# Designing a minibinder against a TonB-dependent receptor from Gillisia hiemivivida

The target is a TonB-dependent receptor from the bacterium Gillisia hiemivivida; the sequence used here may be only one domain of it. Receptors of this family sit in the bacterial outer membrane and import scarce nutrients. The binder is an 87-residue minibinder.

Target sequence: MEDGLTGHLGQVNPVRDFSSPRITVIGNPELDPQFTNSLELNYTQNFSKGNLNTGLFYRVINNEINQTLLLDPEDPNKLILTFANGEDNSAFGAEISGSYKPFKWWSLNPSFELYTRNIRGIVGSQYVEVENTAYNLRLNQTFNVTKALSLQLFGMYRSRAQHLQIEAQEMYFINAGARYNFLNDKATISLNFNDIFDT

Starting binder sequence: MQINILIVILEGDLLIVIFITIGSNPESREQSDRLADSMSEFQRSSGDDDDDEERLERRRREILAMFDRFQDQQLQQFQQSHYRIII

Modelled complex:
């Protein structure tokens, strides 16, 4: 269906980008335009040792273009990945983030996002409505131990969030890092330890 | 767990770069190999004739920035690996 508006033109090409033994990717030339409307209220408060940012948002997406998996009619063990318009997607949420330096050697950057999402669309031949609430937490810490040595810790947690055909799994990880300058700042060693708890 | 190590040393007219990755899976190893190639090409293309200390210092900072961007790519790849298909 064409209503005179343009969608994501790259996504309408029926071109194979790549494939695995189980999945073939095909563009969809029948995509309809996606519409996004949003309202945001943001507030920032500055303090002597940092700042606090808060916000509320409401977002509506109509005819959302999403990746869709279809069964290959010639081989039930193979999938076709393509793009299709979903139905309607709305989200309402709040976010809080900040920057705080309790000491000159210690920086903290927390953030938190909480939202509820409603997605309506057709999966297979059935009309489906999914509503779920999700949140995520992030914290970055920097320790300026000396003028030459800094340490970093970064942690993230994301709750489970369900979409029509895919699910963002609950996950977390913690990364650590160190950076050391020596030889009058002419040499640097940098270490990063990703996912130190093997999550 | 993945460990990424970068050592950058500016000694006279030399910029020495060592990059090591430990504990990576095949996909992470491919990305780290691409980073190593990019750093090597950057050192060659930045000019061997320039012995200005300020220019060598800028090259050192750029190598450090490339390492930092690589870390961001690893973070995004980790998040992407935690999606699954439901029907």

Structures and outcomes alike are computed: interfaces are generated by a model and scored to predict binding, and nothing here has been measured.

The site is mostly the face and edge of a β-sheet. The binder's first strand, residues 2 to 10, runs along the target's strand from Lys186 to Asn194. Its even-numbered residues pair backbone to backbone with the target, while Ile3, Ile5, Ile7 and Ile9 pack on the target's Phe193, Leu191, Ile189 and Ala187. The binder's second helix crosses a mixed surface: Phe67 lies on Ser190 and Asn192, Asp68 forms a salt bridge with Arg179, Gln71 hydrogen-bonds to Asn192 and Asn194, and Leu75 and Phe78 cover an aromatic patch around Phe154 and Phe173. Last comes a short strand, where the binder's Arg84 meets the target's Glu167 and Ile86 packs around Ile166.

Each candidate below is compared with the parent sequence, the best design at that point.

## Phenylalanine at 1, arginine at 79

This candidate puts phenylalanine in place of Met1 and arginine in place of Gln79. It is predicted to bind more weakly, so the parent sequence stands. Phe1 trades packing on the target's Asp195 for packing on Phe193, keeping Ile196 and the backbone hydrogen bond to Asp198. On the helix, Gln79 packs on the target's Met156 and Met171; Arg79 still does, but its positive charge now sits near the target's Arg138. That repulsion is a likely contributor, though the two swaps are not separated.

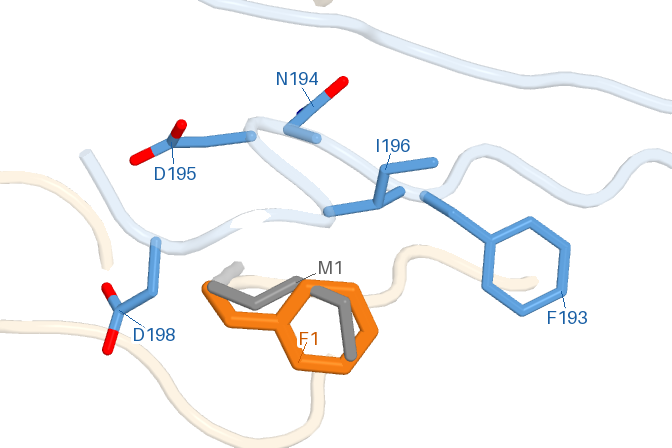
Close-up of phenylalanine in place of Met1, with the old side chain in gray, the new one in orange and the target's Phe193, Asp195, Ile196 and Asp198 among the residues in blue. These views use one predicted model apiece and draw its polar contacts as dashes; some don't hold up in repeat predictions, and the text doesn't count them.

## Proline at 3, methionine at 7, glutamate at 68

Here proline replaces Ile3, methionine replaces Ile7 and glutamate replaces Asp68. The result is a large predicted loss, and the parent sequence is kept. In the parent, Ile3 and Ile7 pack on the target's Phe193 and Ile189, and Asp68 holds Arg179. The model cannot place this candidate reliably, so its new contacts cannot be read. Proline generally fits poorly within a β-strand, which may be part of the trouble, but no single swap can be blamed.

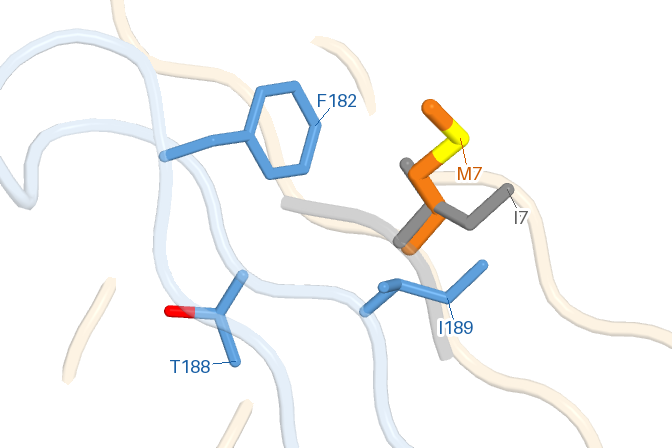
Close-up of methionine in place of Ile7, near the target's Phe182, Thr188 and Ile189.

## Glutamate at 2, methionine at 85

With glutamate in place of Gln2 and methionine in place of Ile85, predicted binding is about the same, and neither swap is carried forward. Glu2 keeps the backbone pairing with the target's Asn194 but loses the side-chain hydrogen bond. Met85 packs on the target's Leu69, where Ile85 makes only marginal contact, and the binder's Arg60 gains a hydrogen bond to the backbone of Asp185. Small losses and gains may simply cancel.

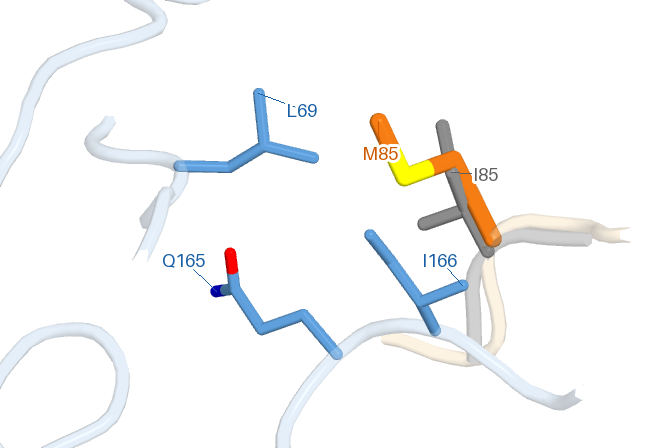
Close-up of methionine in place of Ile85, beside the target's Leu69, Gln165 and Ile166.

## Serine at 3, lysine at 79, glutamate at 84

This candidate carries serine in place of Ile3, lysine in place of Gln79 and glutamate in place of Arg84. It is predicted to bind far more weakly, and the parent sequence stays. Ser3 still touches the target's Phe193, as Met1 now does too, at the cost of Met1's packing on Asp195. The charges change more. Arg84 forms a salt bridge with the target's Glu167; Glu84 keeps the backbone pairing and gains a hydrogen bond to Gln169, but sets negative against negative. Lys79 likewise sits near the positive Arg138. Two like-charge pairs plausibly account for much of the loss, in shares that remain unknown.

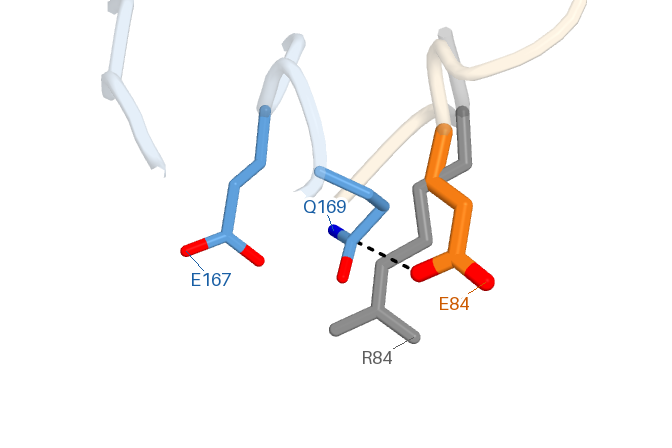
Close-up of glutamate in place of Arg84, facing the target's Glu167 and Gln169.

## Leucine at 2, tyrosine at 67, phenylalanine at 75

Leucine replaces Gln2, tyrosine replaces Phe67 and phenylalanine replaces Leu75. Predicted binding hardly moves, so the parent sequence is unchanged. Leu2 gives up the side-chain hydrogen bond to the target's Asn194 but keeps the backbone one. Tyr67 stays packed on Ser190 and Asn192 and adds a hydrogen bond to Asn192. Phe75 spreads from Phe154 and Phe173 onto Arg138 and Met156. Arg60 and His82 also gain hydrogen bonds to the backbones of Asp185 and Thr199. The contacts do not explain why these additions bring no predicted gain.

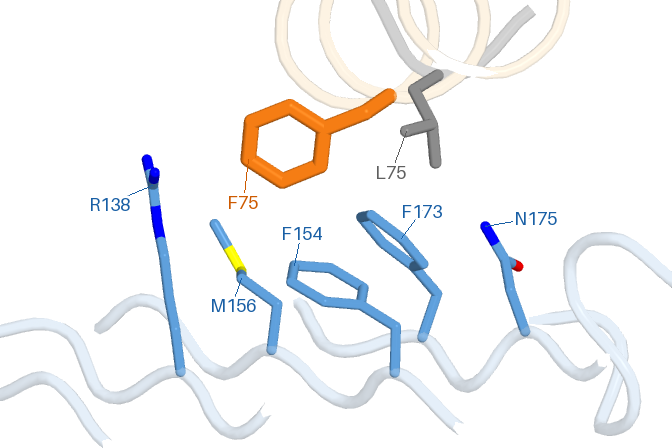
Close-up of phenylalanine in place of Leu75, among the target's Arg138, Phe154, Met156, Phe173 and Asn175.

## Asparagine at 7, phenylalanine at 8, tyrosine at 71

Asparagine takes the place of Ile7, phenylalanine that of Val8 and tyrosine that of Gln71. A large predicted loss follows, and none of the three is kept. The parent's Ile7 packs on the target's Ile189, Val8 pairs with Thr188 through its backbone, and Gln71 hydrogen-bonds to Asn192 and Asn194. Again the model settles on no dependable placement. Asn7 puts a polar group where a greasy one met Ile189, a plausible weakness, but the swaps cannot be told apart.

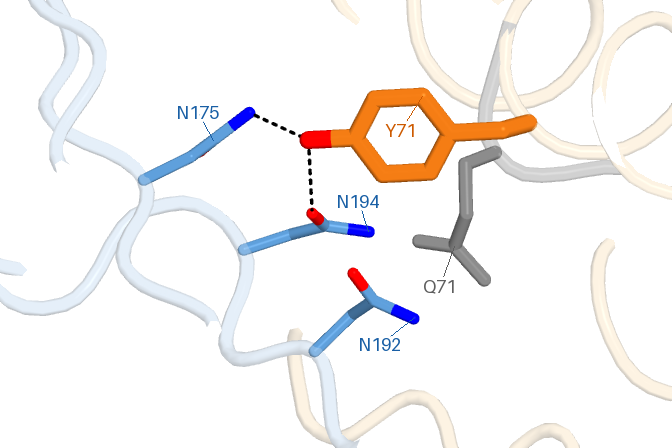
Close-up of tyrosine in place of Gln71, near the target's Asn175, Asn192 and Asn194.

## Glutamate at 2, isoleucine at 78, lysine at 83

Glutamate stands in for Gln2, isoleucine for Phe78 and lysine for Tyr83. The candidate is predicted to bind more weakly, leaving the parent sequence in place. Phe78 packs on the target's Met171, Phe173 and Asp195; Ile78 reaches only Phe173, as might be expected of a smaller side chain. Lys83 still packs on Ile166 and Ala168. Glu2 again loses its side-chain hydrogen bond to Asn194, a change that came with no clear loss in the earlier candidate, so suspicion falls on the other two swaps without settling between them.

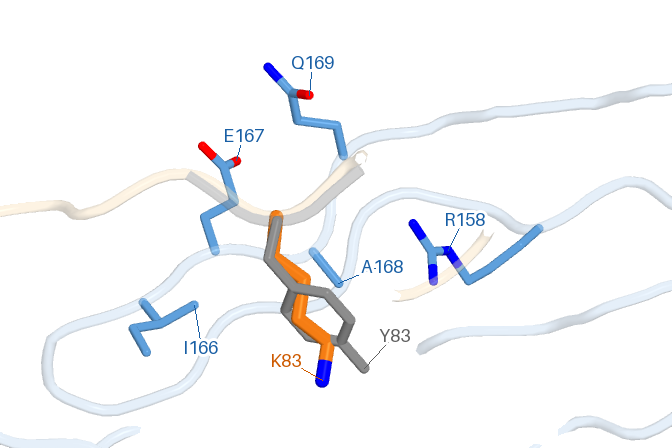
Close-up of lysine in place of Tyr83, around the target's Arg158, Ile166, Glu167, Ala168 and Gln169.

## Glutamine at 4, phenylalanine at 71, valine at 85

Glutamine replaces Asn4, phenylalanine replaces Gln71 and valine replaces Ile85. This is predicted to bind far more weakly than the parent sequence, which is retained. Gln4 keeps its backbone pairing with the target's Asn192 and even adds a side-chain hydrogen bond. Phe71, however, gives up both of Gln71's hydrogen bonds and packs against Asn175, Asn192 and Asn194. A nonpolar ring among polar asparagines is a likely weakness. Val85 remains marginal, and Leu10 no longer packs on Lys186, so the cause is not isolated.

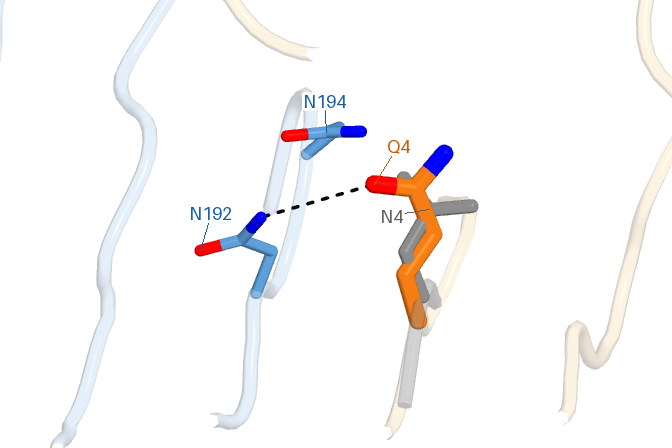
Close-up of glutamine in place of Asn4, with the target's Asn192 and Asn194.

## Asparagine at 2, tyrosine at 75

With asparagine in place of Gln2 and tyrosine in place of Leu75, there is no clear predicted change, and the parent sequence carries on. Asn2 keeps both hydrogen bonds to the target's Asn194 and packs on it as well. Tyr75 rests on Phe154 and Phe173 just as Leu75 does, while Gln71 loses its hydrogen bond to Asn192. The aromatic patch seems able to accept either a ring or an aliphatic chain at this position.

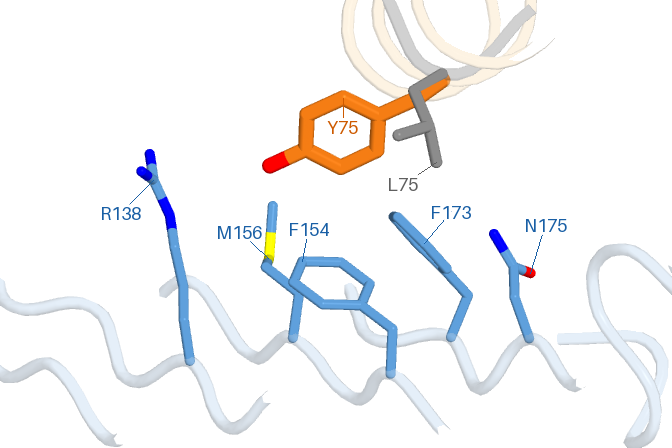
Close-up of tyrosine in place of Leu75, beside the target's Arg138, Phe154, Met156, Phe173 and Asn175.

## Alanine at 3, leucine at 9, asparagine at 71

Alanine replaces Ile3, leucine replaces Ile9 and asparagine replaces Gln71. Predicted binding stays level, and the parent sequence is not updated. Ala3 still packs on the target's Phe193 and Leu9 on Ala187. Asn71 keeps the hydrogen bond to Asn192 but not the one to Asn194. Nearby, Met1 gains packing on Phe193, Leu64 on Arg179 and Gln79 on Phe173, which may offset the smaller side chains.

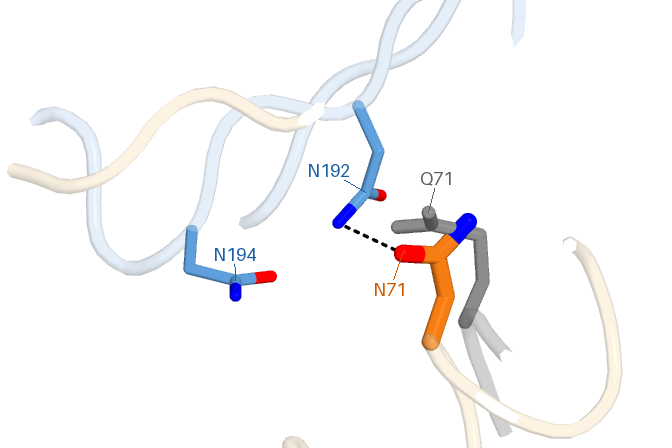
Close-up of asparagine in place of Gln71, near the target's Asn192 and Asn194.

## Aspartate at 83, leucine at 86

Aspartate goes in for Tyr83 and leucine for Ile86. The candidate is predicted to bind about as well as the parent sequence, which remains the reference. Asp83 keeps packing on the target's Ile166 and Ala168 and gains a salt bridge with Arg158, which may repay the loss of the larger ring. Leu86, similar in size and greasiness to isoleucine, reproduces every contact of Ile86, from Gln162 to Glu167.

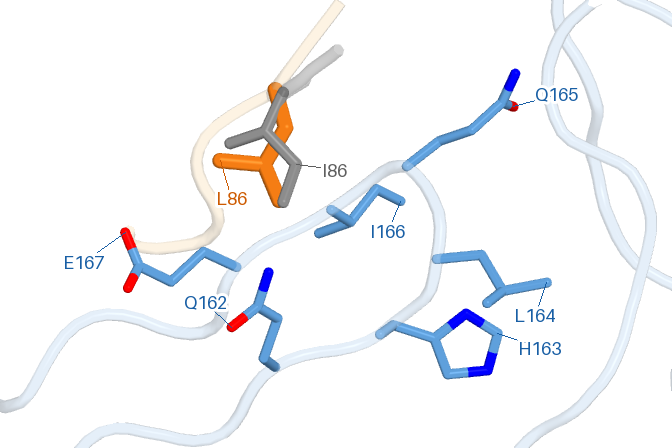
Close-up of leucine in place of Ile86, surrounded by the target's Gln162, His163, Leu164, Gln165, Ile166 and Glu167.

## Tyrosine at 6, leucine at 67

Tyrosine replaces Leu6 and leucine replaces Phe67. The outcome is a large predicted loss, and both swaps are dropped. Tyr6 actually adds contacts, with hydrogen bonds to the target's Arg179 and Ser190. Leu67 does the reverse: where Phe67 packs on Ser190 and Asn192, it holds no lasting contact, perhaps because it is smaller. Met1 and Leu10 also lose packing on Asp195 and Lys186, while Arg60 gains a hydrogen bond to the backbone of Asp185. Leu67 is the likelier culprit, but Tyr6 is not cleared.

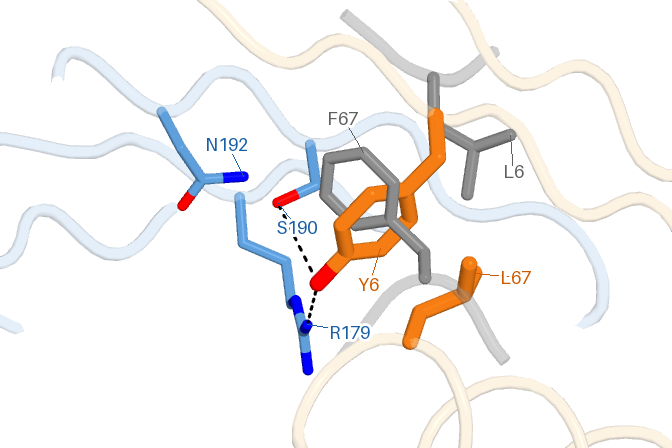
Close-up of tyrosine in place of Leu6 and leucine in place of Phe67, near the target's Arg179, Ser190 and Asn192.

## Leucine at 8, asparagine at 79, lysine at 85

Leucine stands in place of Val8, asparagine in place of Gln79 and lysine in place of Ile85. A plain predicted loss results, and the parent sequence holds. Leu8 keeps its backbone pairing with the target's Thr188. Asn79, one carbon shorter than glutamine, hydrogen-bonds to Arg158 but no longer packs on Met156. Lys85 loses the faint touch on Leu69, and Leu64 comes away from Thr188. Lost packing may outweigh the new hydrogen bonds, though the contacts single out no one swap.

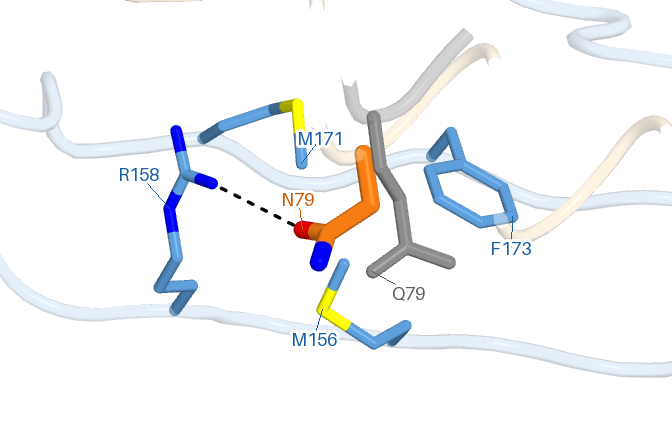
Close-up of asparagine in place of Gln79, with the target's Met156, Arg158, Met171 and Phe173.

## Arginine at 78, leucine at 86

Arginine replaces Phe78 and leucine replaces Ile86. No clear difference in predicted binding appears, so the parent sequence stays as it is. Arg78 loses packing on the target's Met171 but keeps Phe173, and it adds a salt bridge with Asp195 and a hydrogen bond to the backbone of Thr199. Opposite charges may therefore make up for the lost ring. Leu86 again matches Ile86 contact for contact. Gln79 shifts from Met171 towards Phe173 and Arg138.

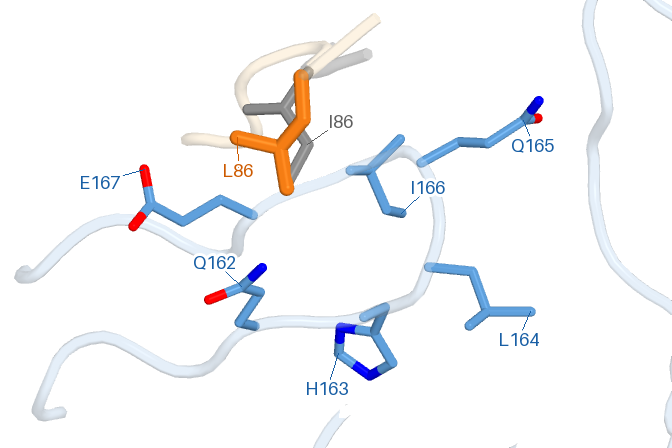
Close-up of leucine in place of Ile86 in the candidate with Arg78, showing the target's Gln162, His163, Leu164, Gln165, Ile166 and Glu167.

## Arginine at 10, tyrosine at 82

Arginine takes the place of Leu10 and tyrosine that of His82. This candidate is predicted to bind more tightly, and both swaps pass into a new parent sequence. Arg10 keeps its backbone pairing and packing with the target's Lys186, despite the like charge nearby. Tyr82 loses His82's backbone hydrogen bond to Arg158, but keeps the one to Gln169 and the packing on Met171, then adds packing on Gln169 and a side-chain hydrogen bond to the backbone of Thr199. Tyrosine's larger, still polar side chain is the more readable source of the gain, but the pair was never split.

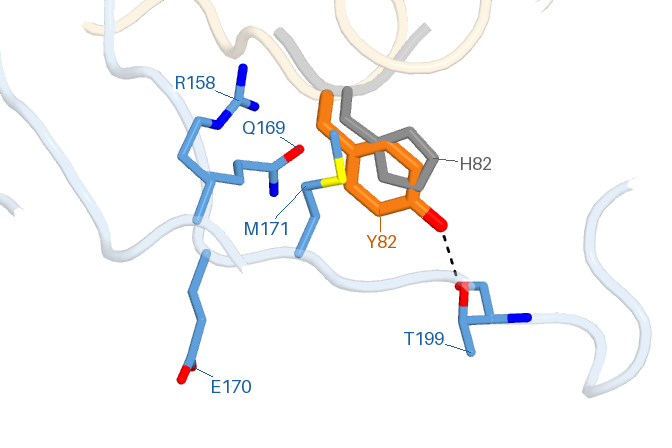
Close-up of tyrosine in place of His82, near the target's Arg158, Gln169, Glu170, Met171 and Thr199.

## Phenylalanine at 9, tyrosine at 67, arginine at 80

On the parent with Arg10 and Tyr82, phenylalanine replaces Ile9, tyrosine replaces Phe67 and arginine replaces Gln80. Predicted binding is essentially unchanged, and none of these is carried forward. Phe9 extends from the target's Ala187 to Leu183. Tyr67 adds packing on, and a hydrogen bond to, Asn192, while Gln71 loses its own hydrogen bond there; one may replace the other. Position 80 has no lasting contact before or after. Arg60 and Gln79 gain hydrogen bonds, to the backbone of Asp185 and to Arg158.

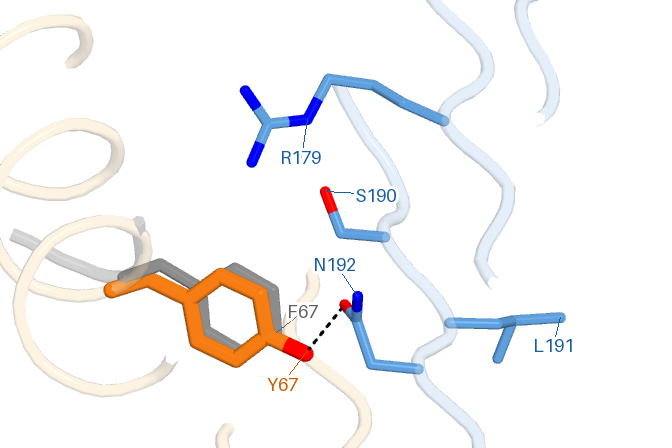
Close-up of tyrosine in place of Phe67, against the target's Arg179, Ser190, Leu191 and Asn192.

## Aspartate at 40, histidine at 60, tyrosine at 67

Aspartate replaces Ser40, histidine replaces Arg60 and tyrosine replaces Phe67. The candidate is predicted to bind more tightly than its parent sequence, and all three swaps are carried forward. His60 keeps Arg60's hydrogen bond to the target's Thr188 and adds packing on Ala187. Tyr67 again gains Asn192 as Gln71 lets go of it. Arg10 now hydrogen-bonds to the backbone of Asp185, and Gln79 packs on Phe173. Position 40 touches nothing on the target. Since Tyr67 twice appeared without a clear gain, it is unlikely to suffice alone; the combination, or His60, may matter, but this is not isolated.

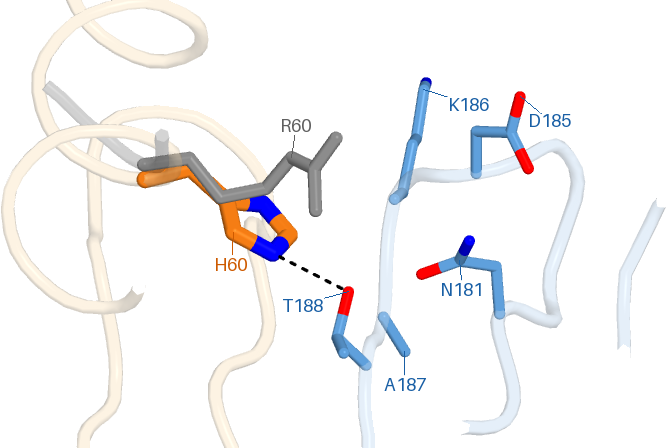
Close-up of histidine in place of Arg60, near the target's Asn181, Asp185, Lys186, Ala187 and Thr188.

## The final design

The best design overall is this last parent sequence, which differs from the start by Arg10, Asp40, His60, Tyr67 and Tyr82. It is predicted to bind more tightly than the start, with a confidently modelled interface.

Final binder sequence: MQINILIVIREGDLLIVIFITIGSNPESREQSDRLADSMDEFQRSSGDDDDDEERLERRHREILAMYDRFQDQQLQQFQQSYYRIII

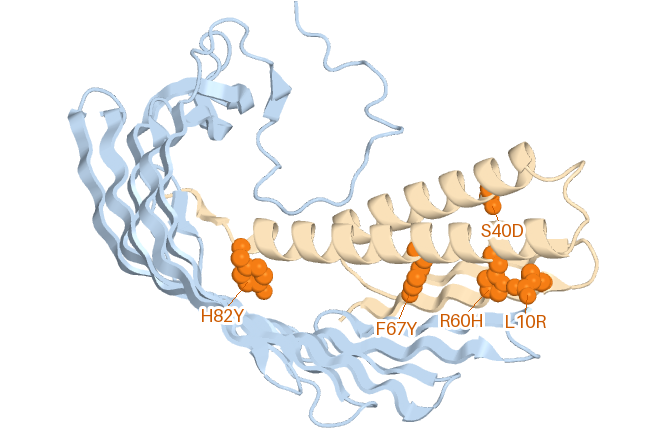
The whole final complex, with the target in pale blue, the binder in pale orange and the side chains that differ from the start as orange spheres.

## What this target wants from a binder

The predictions favor a first strand that pairs along the target's Lys186 to Asn194 and keeps greasy side chains at positions 3, 5, 7 and 9. Leucine or phenylalanine at 9 and alanine at 3 are tolerated; proline or serine at 3, and methionine or asparagine at 7, appear only in candidates with large losses, always alongside other swaps. Position 2 is forgiving. Arginine at 10 belongs to the final design, although its own effect is unknown.

On the helix, an aromatic at 67 suits Ser190 and Asn192, and tyrosine can add a hydrogen bond. Position 71 favors a polar amide facing the asparagines; both aromatic replacements came with large losses. Position 75 accepts leucine, phenylalanine or tyrosine over Phe154 and Phe173. Position 78 does well with a ring, or with an arginine that can reach Asp195. Glutamine at 79 is best left alone: arginine, lysine and asparagine all sat in weaker candidates, the first two near Arg138. Tyrosine at 82 and histidine at 60 accompany gains, without proof that either is the cause.

At the closing strand, a positive charge at 84 suits Glu167, and leucine serves as well as isoleucine at 86. Above all, avoid setting like charges against Arg138 or Glu167, and avoid burying a nonpolar ring among the asparagines. Where swaps were made together, these remain leads to test one at a time.